The target was an HD domain-containing protein from Bacillota, possibly represented here by a single domain. Its binding site was largely helical, with adjoining strands and loops, and was addressed by a 63-residue minibinder with two helices.

Target sequence: MDRDLLVSGAILHDIGKIEEYNIGTDIDFTDEGRLLGHIILGVRLLEKYINKRPDFPEELRIKLLHMVVSHHGRYEWQSPKRPKFLEAAILHYLDLIDAEVDIFSSAVESRENPDDHWTSWVKGLERYIFCK

Starting binder sequence: NNMSRAEKREMLRIIAKYRRRIQAGLAELAQSQSGHDRLPALIAEIGNPGLRKLAAMERVARQ

Modelled complex:
Amino acid sequence: MDRDLLVSGAILHDIGKIEEYNIGTDIDFTDEGRLLGHIILGVRLLEKYINKRPDFPEELRIKLLHMVVSHHGRYEWQSPKRPKFLEAAILHYLDLIDAEVDIFSSAVESRENPDDHWTSWVKGLERYIFCK
Amino acid sequence: NNMSRAEKREMLRIIAKYRRRIQAGLAELAQSQSGHDRLPALIAEIGNPGLRKLAAMERVARQ
Repeated sequence: MDRDLLVSGAILHDIGKIEEYNIGTDIDFTDEGRLLGHIILGVRLLEKYINKRPDFPEELRIKLLHMVVSHHGRYEWQSPKRPKFLEAAILHYLDLIDAEVDIFSSAVESRENPDDHWTSWVKGLERYIFCK
Repeated sequence: NNMSRAEKREMLRIIAKYRRRIQAGLAELAQSQSGHDRLPALIAEIGNPGLRKLAAMERVARQ
């Protein structure tokens, strides 16, 4: 397992989400973000910077691009591709773990009564969560 | 189209997560002993402007 590739993918896979926002007197969604989404914007951004480096290895280029387009993991989750190598698959599962930790933690912390052994219905998990 | 209060709170949570991830990842790459000399420079060139934009977004959102 190539750790530098994995860490690079972890940084890059959602970098296009930063491009979904405009900064002015307030923050709003960009038209490109709403029409194209962060995967496409991320591919475009990554290509822009790789193209400035004429000797960048092609094998590394395509692996990084694949990690961006496959990190959602499943077609049902709007992933254009499923992960095709180990580091891409690991990245998807790490991203999923991180997202679920956030959902579980937020649900537990949002209880009106901290003595409750169960949360209210958690929409993102489609279930009640045990807190003890 | 303006972002709702709930959307801004979610954005702030995401910003904090991405800042930590980018910062930690750049540090990891900078100390790597692998043969991928090309990765740290590329990732820093993309990641550092990203960090700057995230900081700017956070400042505007908290006004």

The site combined nonpolar target residues, including Ile11, Leu12, Ile18, Tyr21, Ile27 and Tyr49, with charged ones such as Asp4, Arg53 and Asp98. All structures and binding changes were predicted computationally, and none was measured. Each trial made one binder mutation in the template, the best design so far, and only mutations predicted to improve on it were carried forward.

## Trial 1: Met57

The mutation p.Met57Leu altered a second-helix residue that lay against target Tyr21, Ile23 and Ile27. It was flagged as probably binding more tightly than the starting design and entered the template. Leucine kept the same partners, perhaps filling this nonpolar patch with less flexibility. Binder Tyr18 also moved its hydrogen bonds from target Asp14 and Lys17 to the backbone of Ile11 and Ile15.

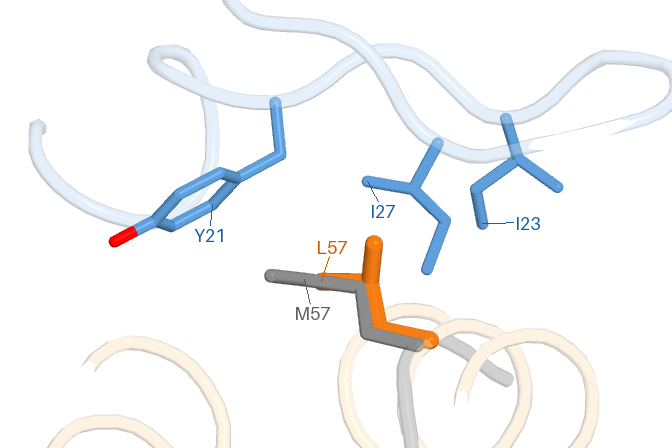
The mutation p.Met57Leu (old side chain gray, new orange) beside target Tyr21, Ile23 and Ile27 (blue). The close-ups each come from a single predicted structure, whose polar contacts are dashed; the discussion ignores those that don't recur across predictions.

## Trial 2: Glu28

In the first helix, p.Glu28Gln neutralized a residue that formed a salt bridge with target Arg3 and touched Val7. The predicted outcome was an essentially unchanged complex. Glutamine only grazed either residue, suggesting that the salt bridge contributed little.

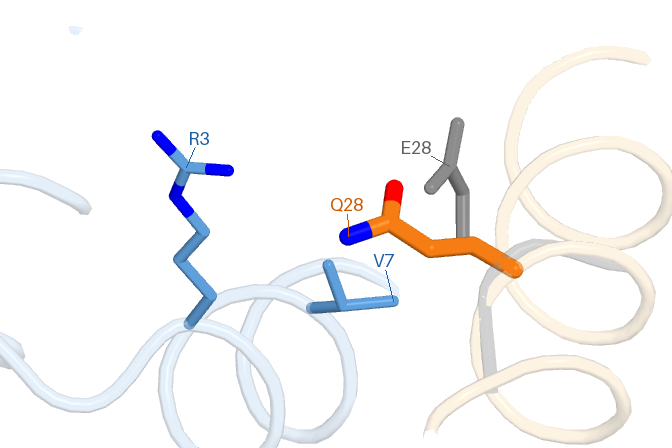
The mutation p.Glu28Gln with target Arg3 and Val7.

## Trial 3: Glu45

The second-helix mutation p.Glu45Gln removed a charge that paired with target Lys52 and Arg53, on a side chain resting against Tyr49. Its introduction brought a predicted decline in binding. Glutamine retained Tyr49 and hydrogen-bonded to Arg53, apparently a poor substitute for the salt bridges.

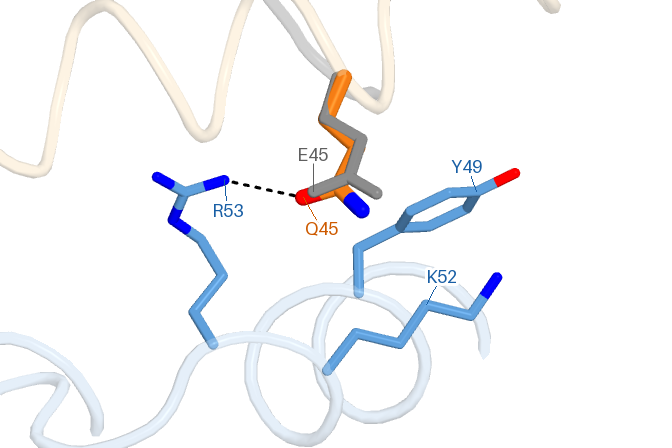
The mutation p.Glu45Gln with target Tyr49, Lys52 and Arg53.

## Trial 4: Ala41

The mutation p.Ala41Gln enlarged a second-helix residue whose backbone hydrogen-bonded to target Arg53. The model left the binder holding the target about as tightly. Glutamine made only marginal contact with Arg53, so the longer side chain seemed to offer little.

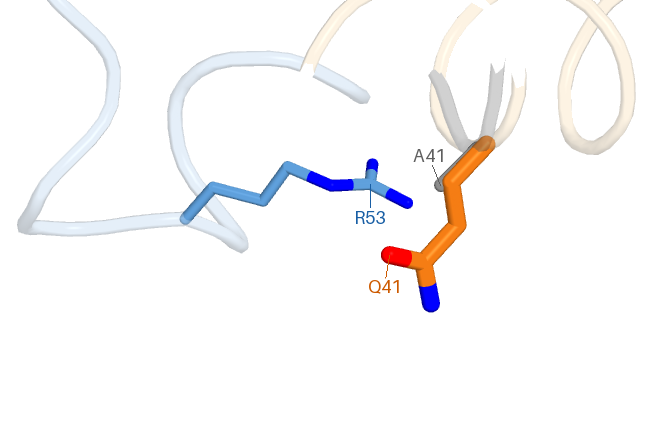
The mutation p.Ala41Gln with target Arg53.

## Trial 5: Leu29

The mutation p.Leu29Phe placed a ring where first-helix leucine met target Asp4 and Val7. This variant was predicted to bind more loosely than the template. Phenylalanine kept both partners, but binder Tyr18 reverted to its original hydrogen bonds, possibly because the added bulk disturbed the seating of the helix.

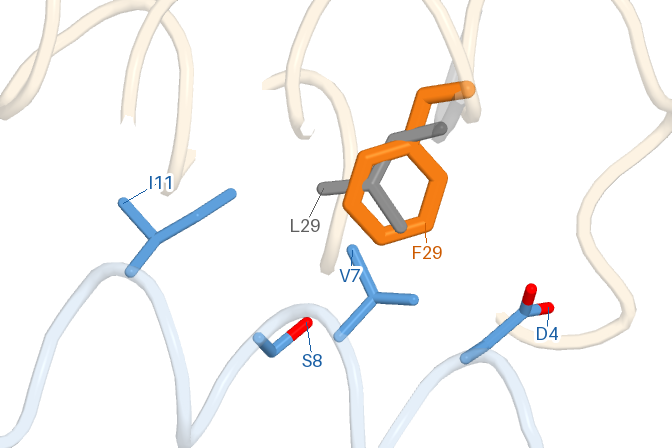
The mutation p.Leu29Phe with target Asp4, Val7, Ser8 and Ile11.

## Trial 6: Ile46

In the second helix, p.Ile46Trp enlarged a residue nestled among target Leu12, Ile15, Leu46 and Tyr49. The computed effect was to destabilize the complex. Tryptophan reached target Ile18 and Leu45 but lost Leu12 and Leu46, suggesting that it was too large for the space isoleucine had occupied.

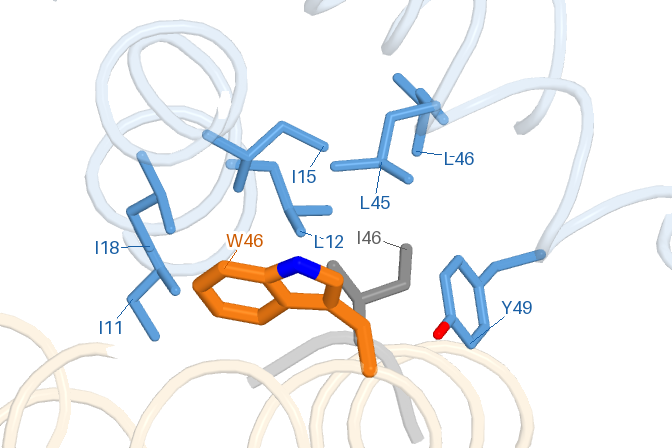
The mutation p.Ile46Trp with target Leu12, Ile15, Ile18, Leu45, Leu46 and Tyr49.

## Trial 7: Lys53

The mutation p.Lys53Pro replaced a second-helix lysine that touched target Ile18 and hydrogen-bonded to the backbone of Ile18 and Tyr21. A steep decline in predicted binding followed, and the binder could not be placed reliably. Proline cannot donate those bonds and tends to distort helices, so either effect might have been responsible.

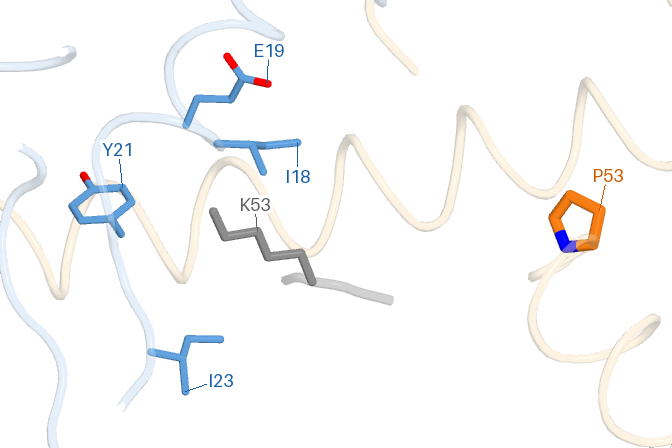
The mutation p.Lys53Pro, laid onto the template's pose, with target Ile18, Glu19, Tyr21 and Ile23.

## Trial 8: Leu54

Next along the helix, p.Leu54Ser shortened a side chain in contact with target Ile18. The binder was expected to hold the target far less tightly, and its position was uncertain. Small, polar serine presumably removed nonpolar packing that supported the interface or the binder's own fold.

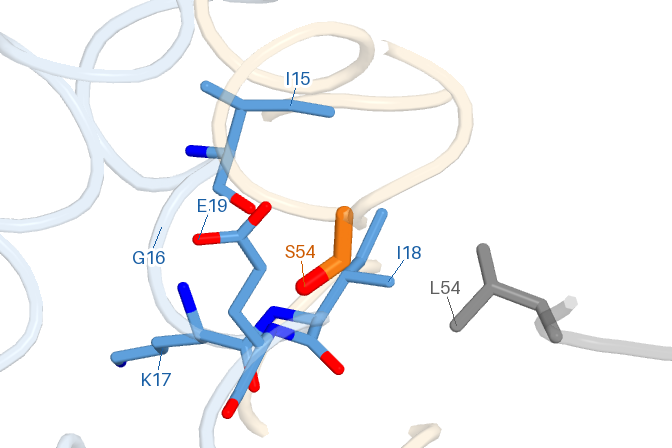
The mutation p.Leu54Ser, laid onto the template's pose, with target Ile15 through Glu19.

## Trial 9: Glu45

The mutation p.Glu45Tyr substituted an aromatic residue for the glutamate that touched target Tyr49 and paired with Lys52 and Arg53. It was flagged as probably much looser than the template. Tyrosine lay against Tyr49 and Lys52 without salt bridges. Together with the glutamine result, this pointed to a need for negative charge.

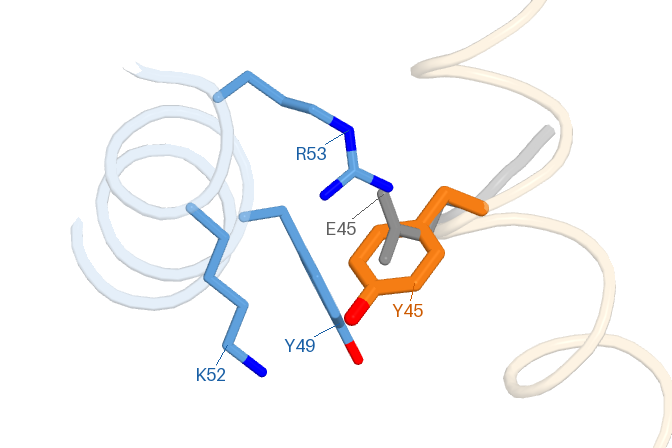
The mutation p.Glu45Tyr with target Tyr49, Lys52 and Arg53.

## Trial 10: Leu29

The mutation p.Leu29Gln made polar the residue adjoining target Asp4 and Val7. The predicted outcome was a strongly destabilized complex. Glutamine held no lasting target contact, and binder Tyr18 again lost its bonds to the target backbone. Taken with phenylalanine, this suggested a preference for a nonpolar side chain of moderate size.

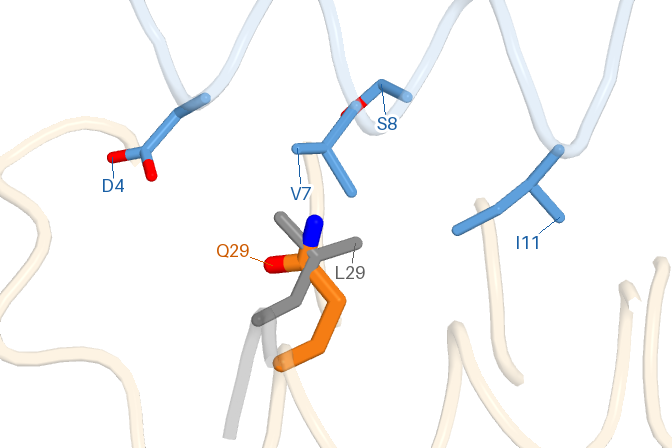
The mutation p.Leu29Gln with target Asp4, Val7, Ser8 and Ile11.

## Trial 11: Pro40

The mutation p.Pro40Lys changed a second-helix residue that had no persistent target contact. Introducing it improved predicted binding, and it joined p.Met57Leu in the template. Lysine merely brushed target Asp4, while binder Arg21 gained a salt bridge with target Asp95. Charge attraction or a more regular helix may have helped, but the contacts did not establish a cause.

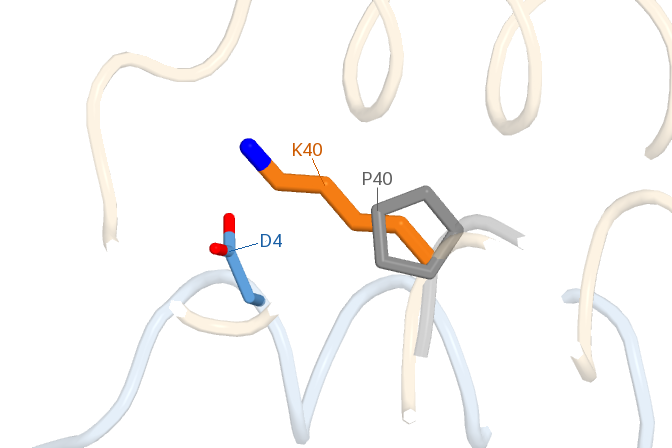
The mutation p.Pro40Lys with target Asp4.

## Trial 12: Pro49

The mutation p.Pro49Arg replaced another second-helix proline lacking a consistent target partner. The binder probably held the target about as tightly, according to the model. Arginine formed a salt bridge with target Glu19, touched Leu45 and hydrogen-bonded to Tyr49. Losses elsewhere, including the bond from binder Tyr18 to the backbone of target Ile11, may have offset these gains.

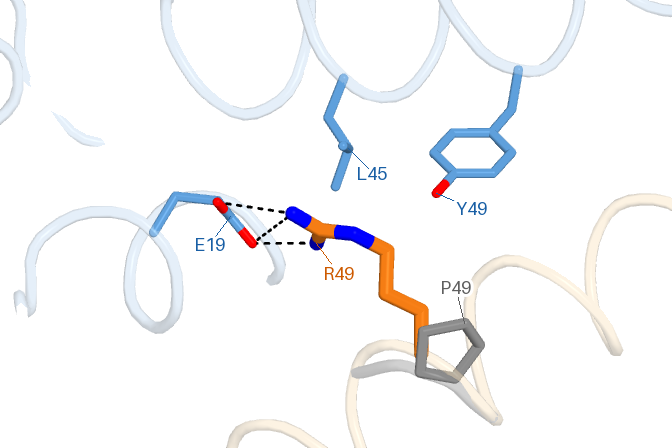
The mutation p.Pro49Arg with target Glu19, Leu45 and Tyr49.

## Trial 13: Tyr18

In the first helix, p.Tyr18Met replaced a ring that touched target Ile11, Asp14 and Ile15 and hydrogen-bonded to the backbone of both isoleucines. The variant was predicted to bind more tightly and became the template. Methionine lay against target Asp14 and Lys17 without those bonds. A flexible, nonpolar chain perhaps fitted more easily than tyrosine, which had switched partners between designs.

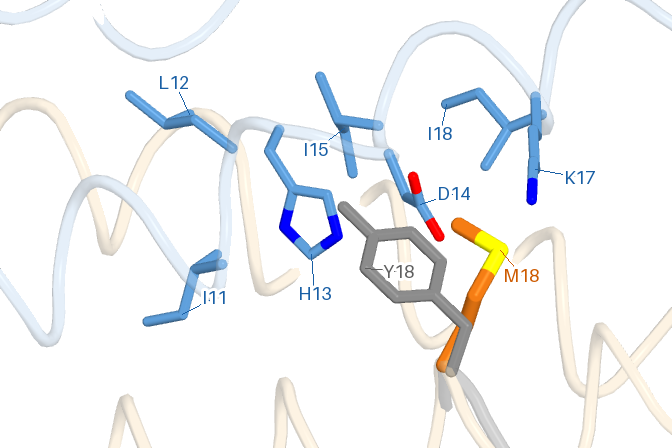
The mutation p.Tyr18Met with target Ile11, Asp14, Ile15 and Lys17.

## Trial 14: Glu7

The mutation p.Glu7Asp shortened a first-helix acid resting on target Phe29. The computed stability of the complex was little changed. Aspartate still reached Phe29, suggesting that this contact tolerated either length.

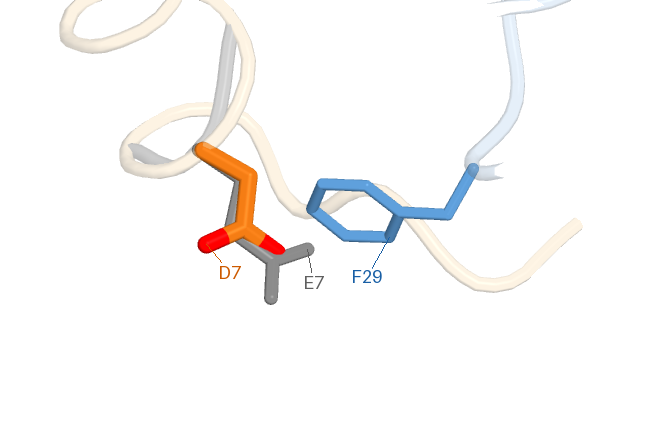
The mutation p.Glu7Asp with target Phe29.

## Trial 15: Ile46

The mutation p.Ile46Phe put a ring where isoleucine met target Leu12, Ile15 and Tyr49. Its introduction caused a large decline in predicted binding. Phenylalanine kept these partners and added target Ile11 and Ile18, but binder Ile22 lost its contact with Ile11. As with tryptophan, aromatic bulk appeared to crowd the interface.

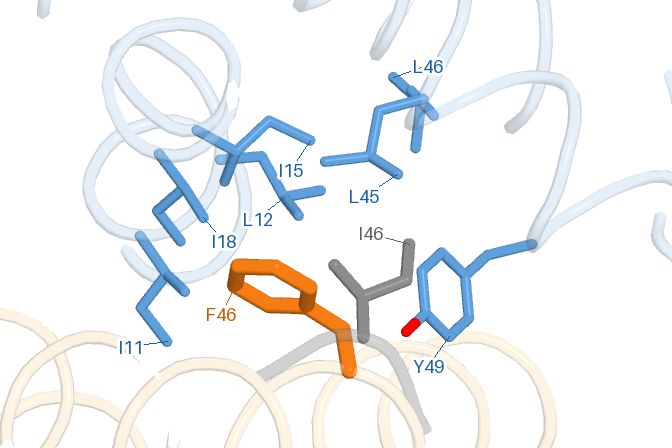
The mutation p.Ile46Phe with target Ile11, Leu12, Ile15, Ile18 and Tyr49.

## Trial 16: Leu57

The mutation p.Leu57Arg charged the residue lying on target Tyr21, Ile23 and Ile27. The binder was expected to hold the target much less tightly. Arginine kept Ile23 and hydrogen-bonded to the backbone of target Ile18, but left Tyr21 and Ile27 as the binder shifted. The patch apparently suited nonpolar methionine and leucine better than a long, charged chain.

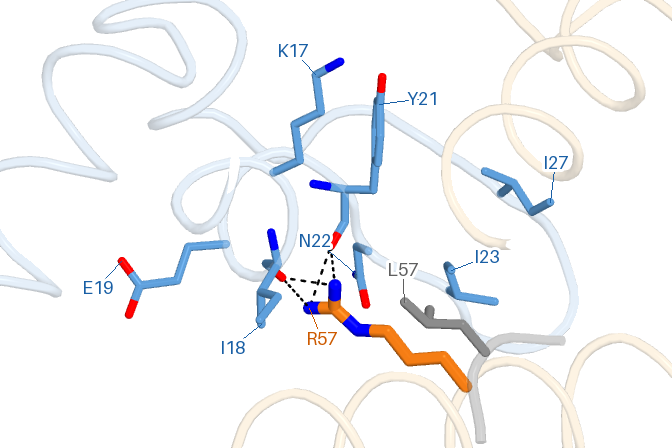
The mutation p.Leu57Arg with target Ile18, Tyr21, Ile23 and Ile27.

## Trial 17: Met18

The mutation p.Met18His set a polar ring where methionine touched target Asp14 and Lys17. It was flagged as probably looser than the template. Histidine retained Asp14 but exchanged Lys17 for target Ile18. Since methionine had also surpassed tyrosine, rigid polar rings seemed less suitable here.

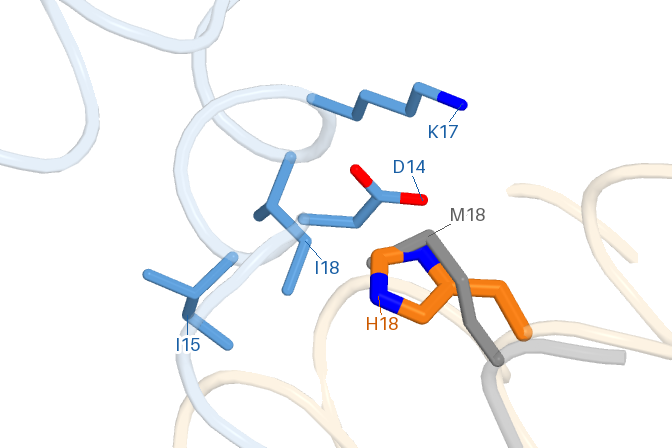
The mutation p.Met18His with target Asp14, Ile15, Lys17 and Ile18.

## Trial 18: His36

Between the helices, p.His36Gln altered a loop residue that hydrogen-bonded to target Asp2 and touched Asp4. The predicted outcome was a complex of similar stability. Glutamine hydrogen-bonded to both aspartates, implying that either donor could serve.

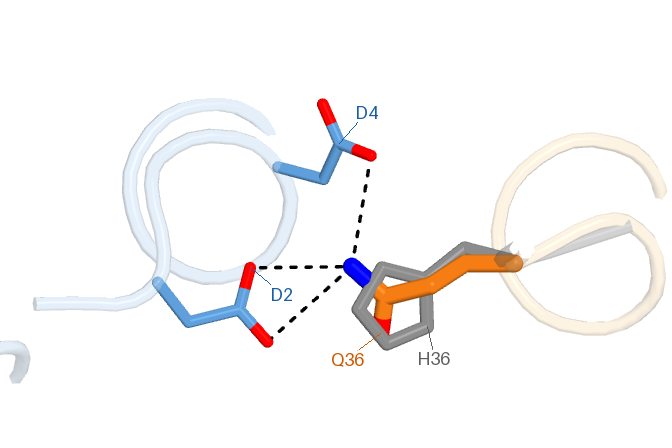
The mutation p.His36Gln with target Asp2 and Asp4.

## Trial 19: Ile22

The mutation p.Ile22Leu moved the branch point of a first-helix side chain touching target Ile11. Introducing it weakened predicted binding. Leucine still met Ile11, but binder Met3 lost target Ile27 and Asp28, and binder Glu7 lost target Phe29. A subtle repositioning of the helix was plausible, although the local contacts did not explain the result.

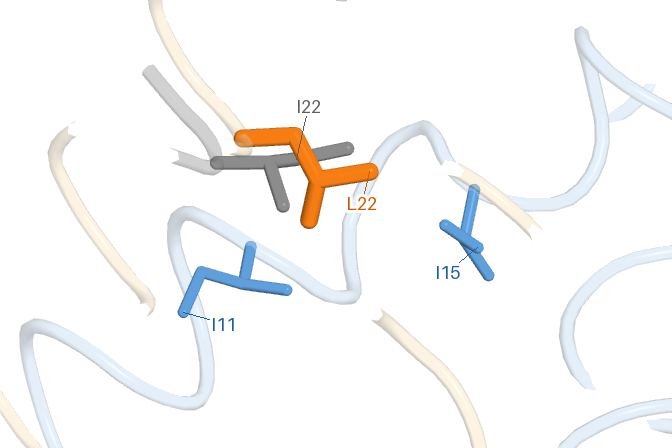
The mutation p.Ile22Leu with target Ile11 and Ile15.

## The resulting design

The best design combined p.Met57Leu, p.Pro40Lys and p.Tyr18Met. Its interface was modelled with confidence, and its predicted binding was far better than that of the starting design.

Final binder sequence: NNMSRAEKREMLRIIAKMRRRIQAGLAELAQSQSGHDRLKALIAEIGNPGLRKLAALERVARQ

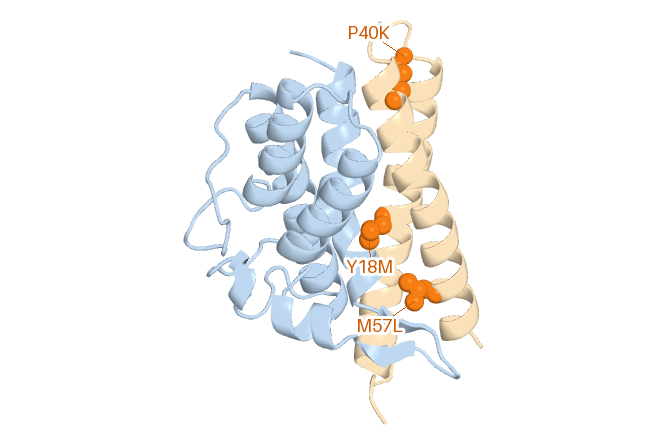
The final complex, with the target pale blue, the binder pale orange and the mutated side chains as orange spheres.

The predictions favored an interface built on well-fitted aliphatic side chains. On the binder, these were leucine at 57 against target Tyr21, Ile23 and Ile27; isoleucine at 46 against Leu12, Ile15 and Tyr49; leucine at 54 against Ile18; leucine at 29 against Val7; and isoleucine at 22 against Ile11. Flexible methionine was preferred at 18, beside target Asp14 and Lys17.

Among polar residues, the predictions favored an acid at binder position 45, facing target Arg53, and lysine over proline at 40 and 53, with Lys53 bonding to the target backbone. Binder positions 7, 28, 36, 41 and 49 tolerated the substitutions tried. The changes to avoid were aromatic bulk at 29 and 46, polar or charged residues at 29, 54 and 57, polar rings at 18 and loss of the charge at 45. Additional contacts alone did not ensure better predicted binding.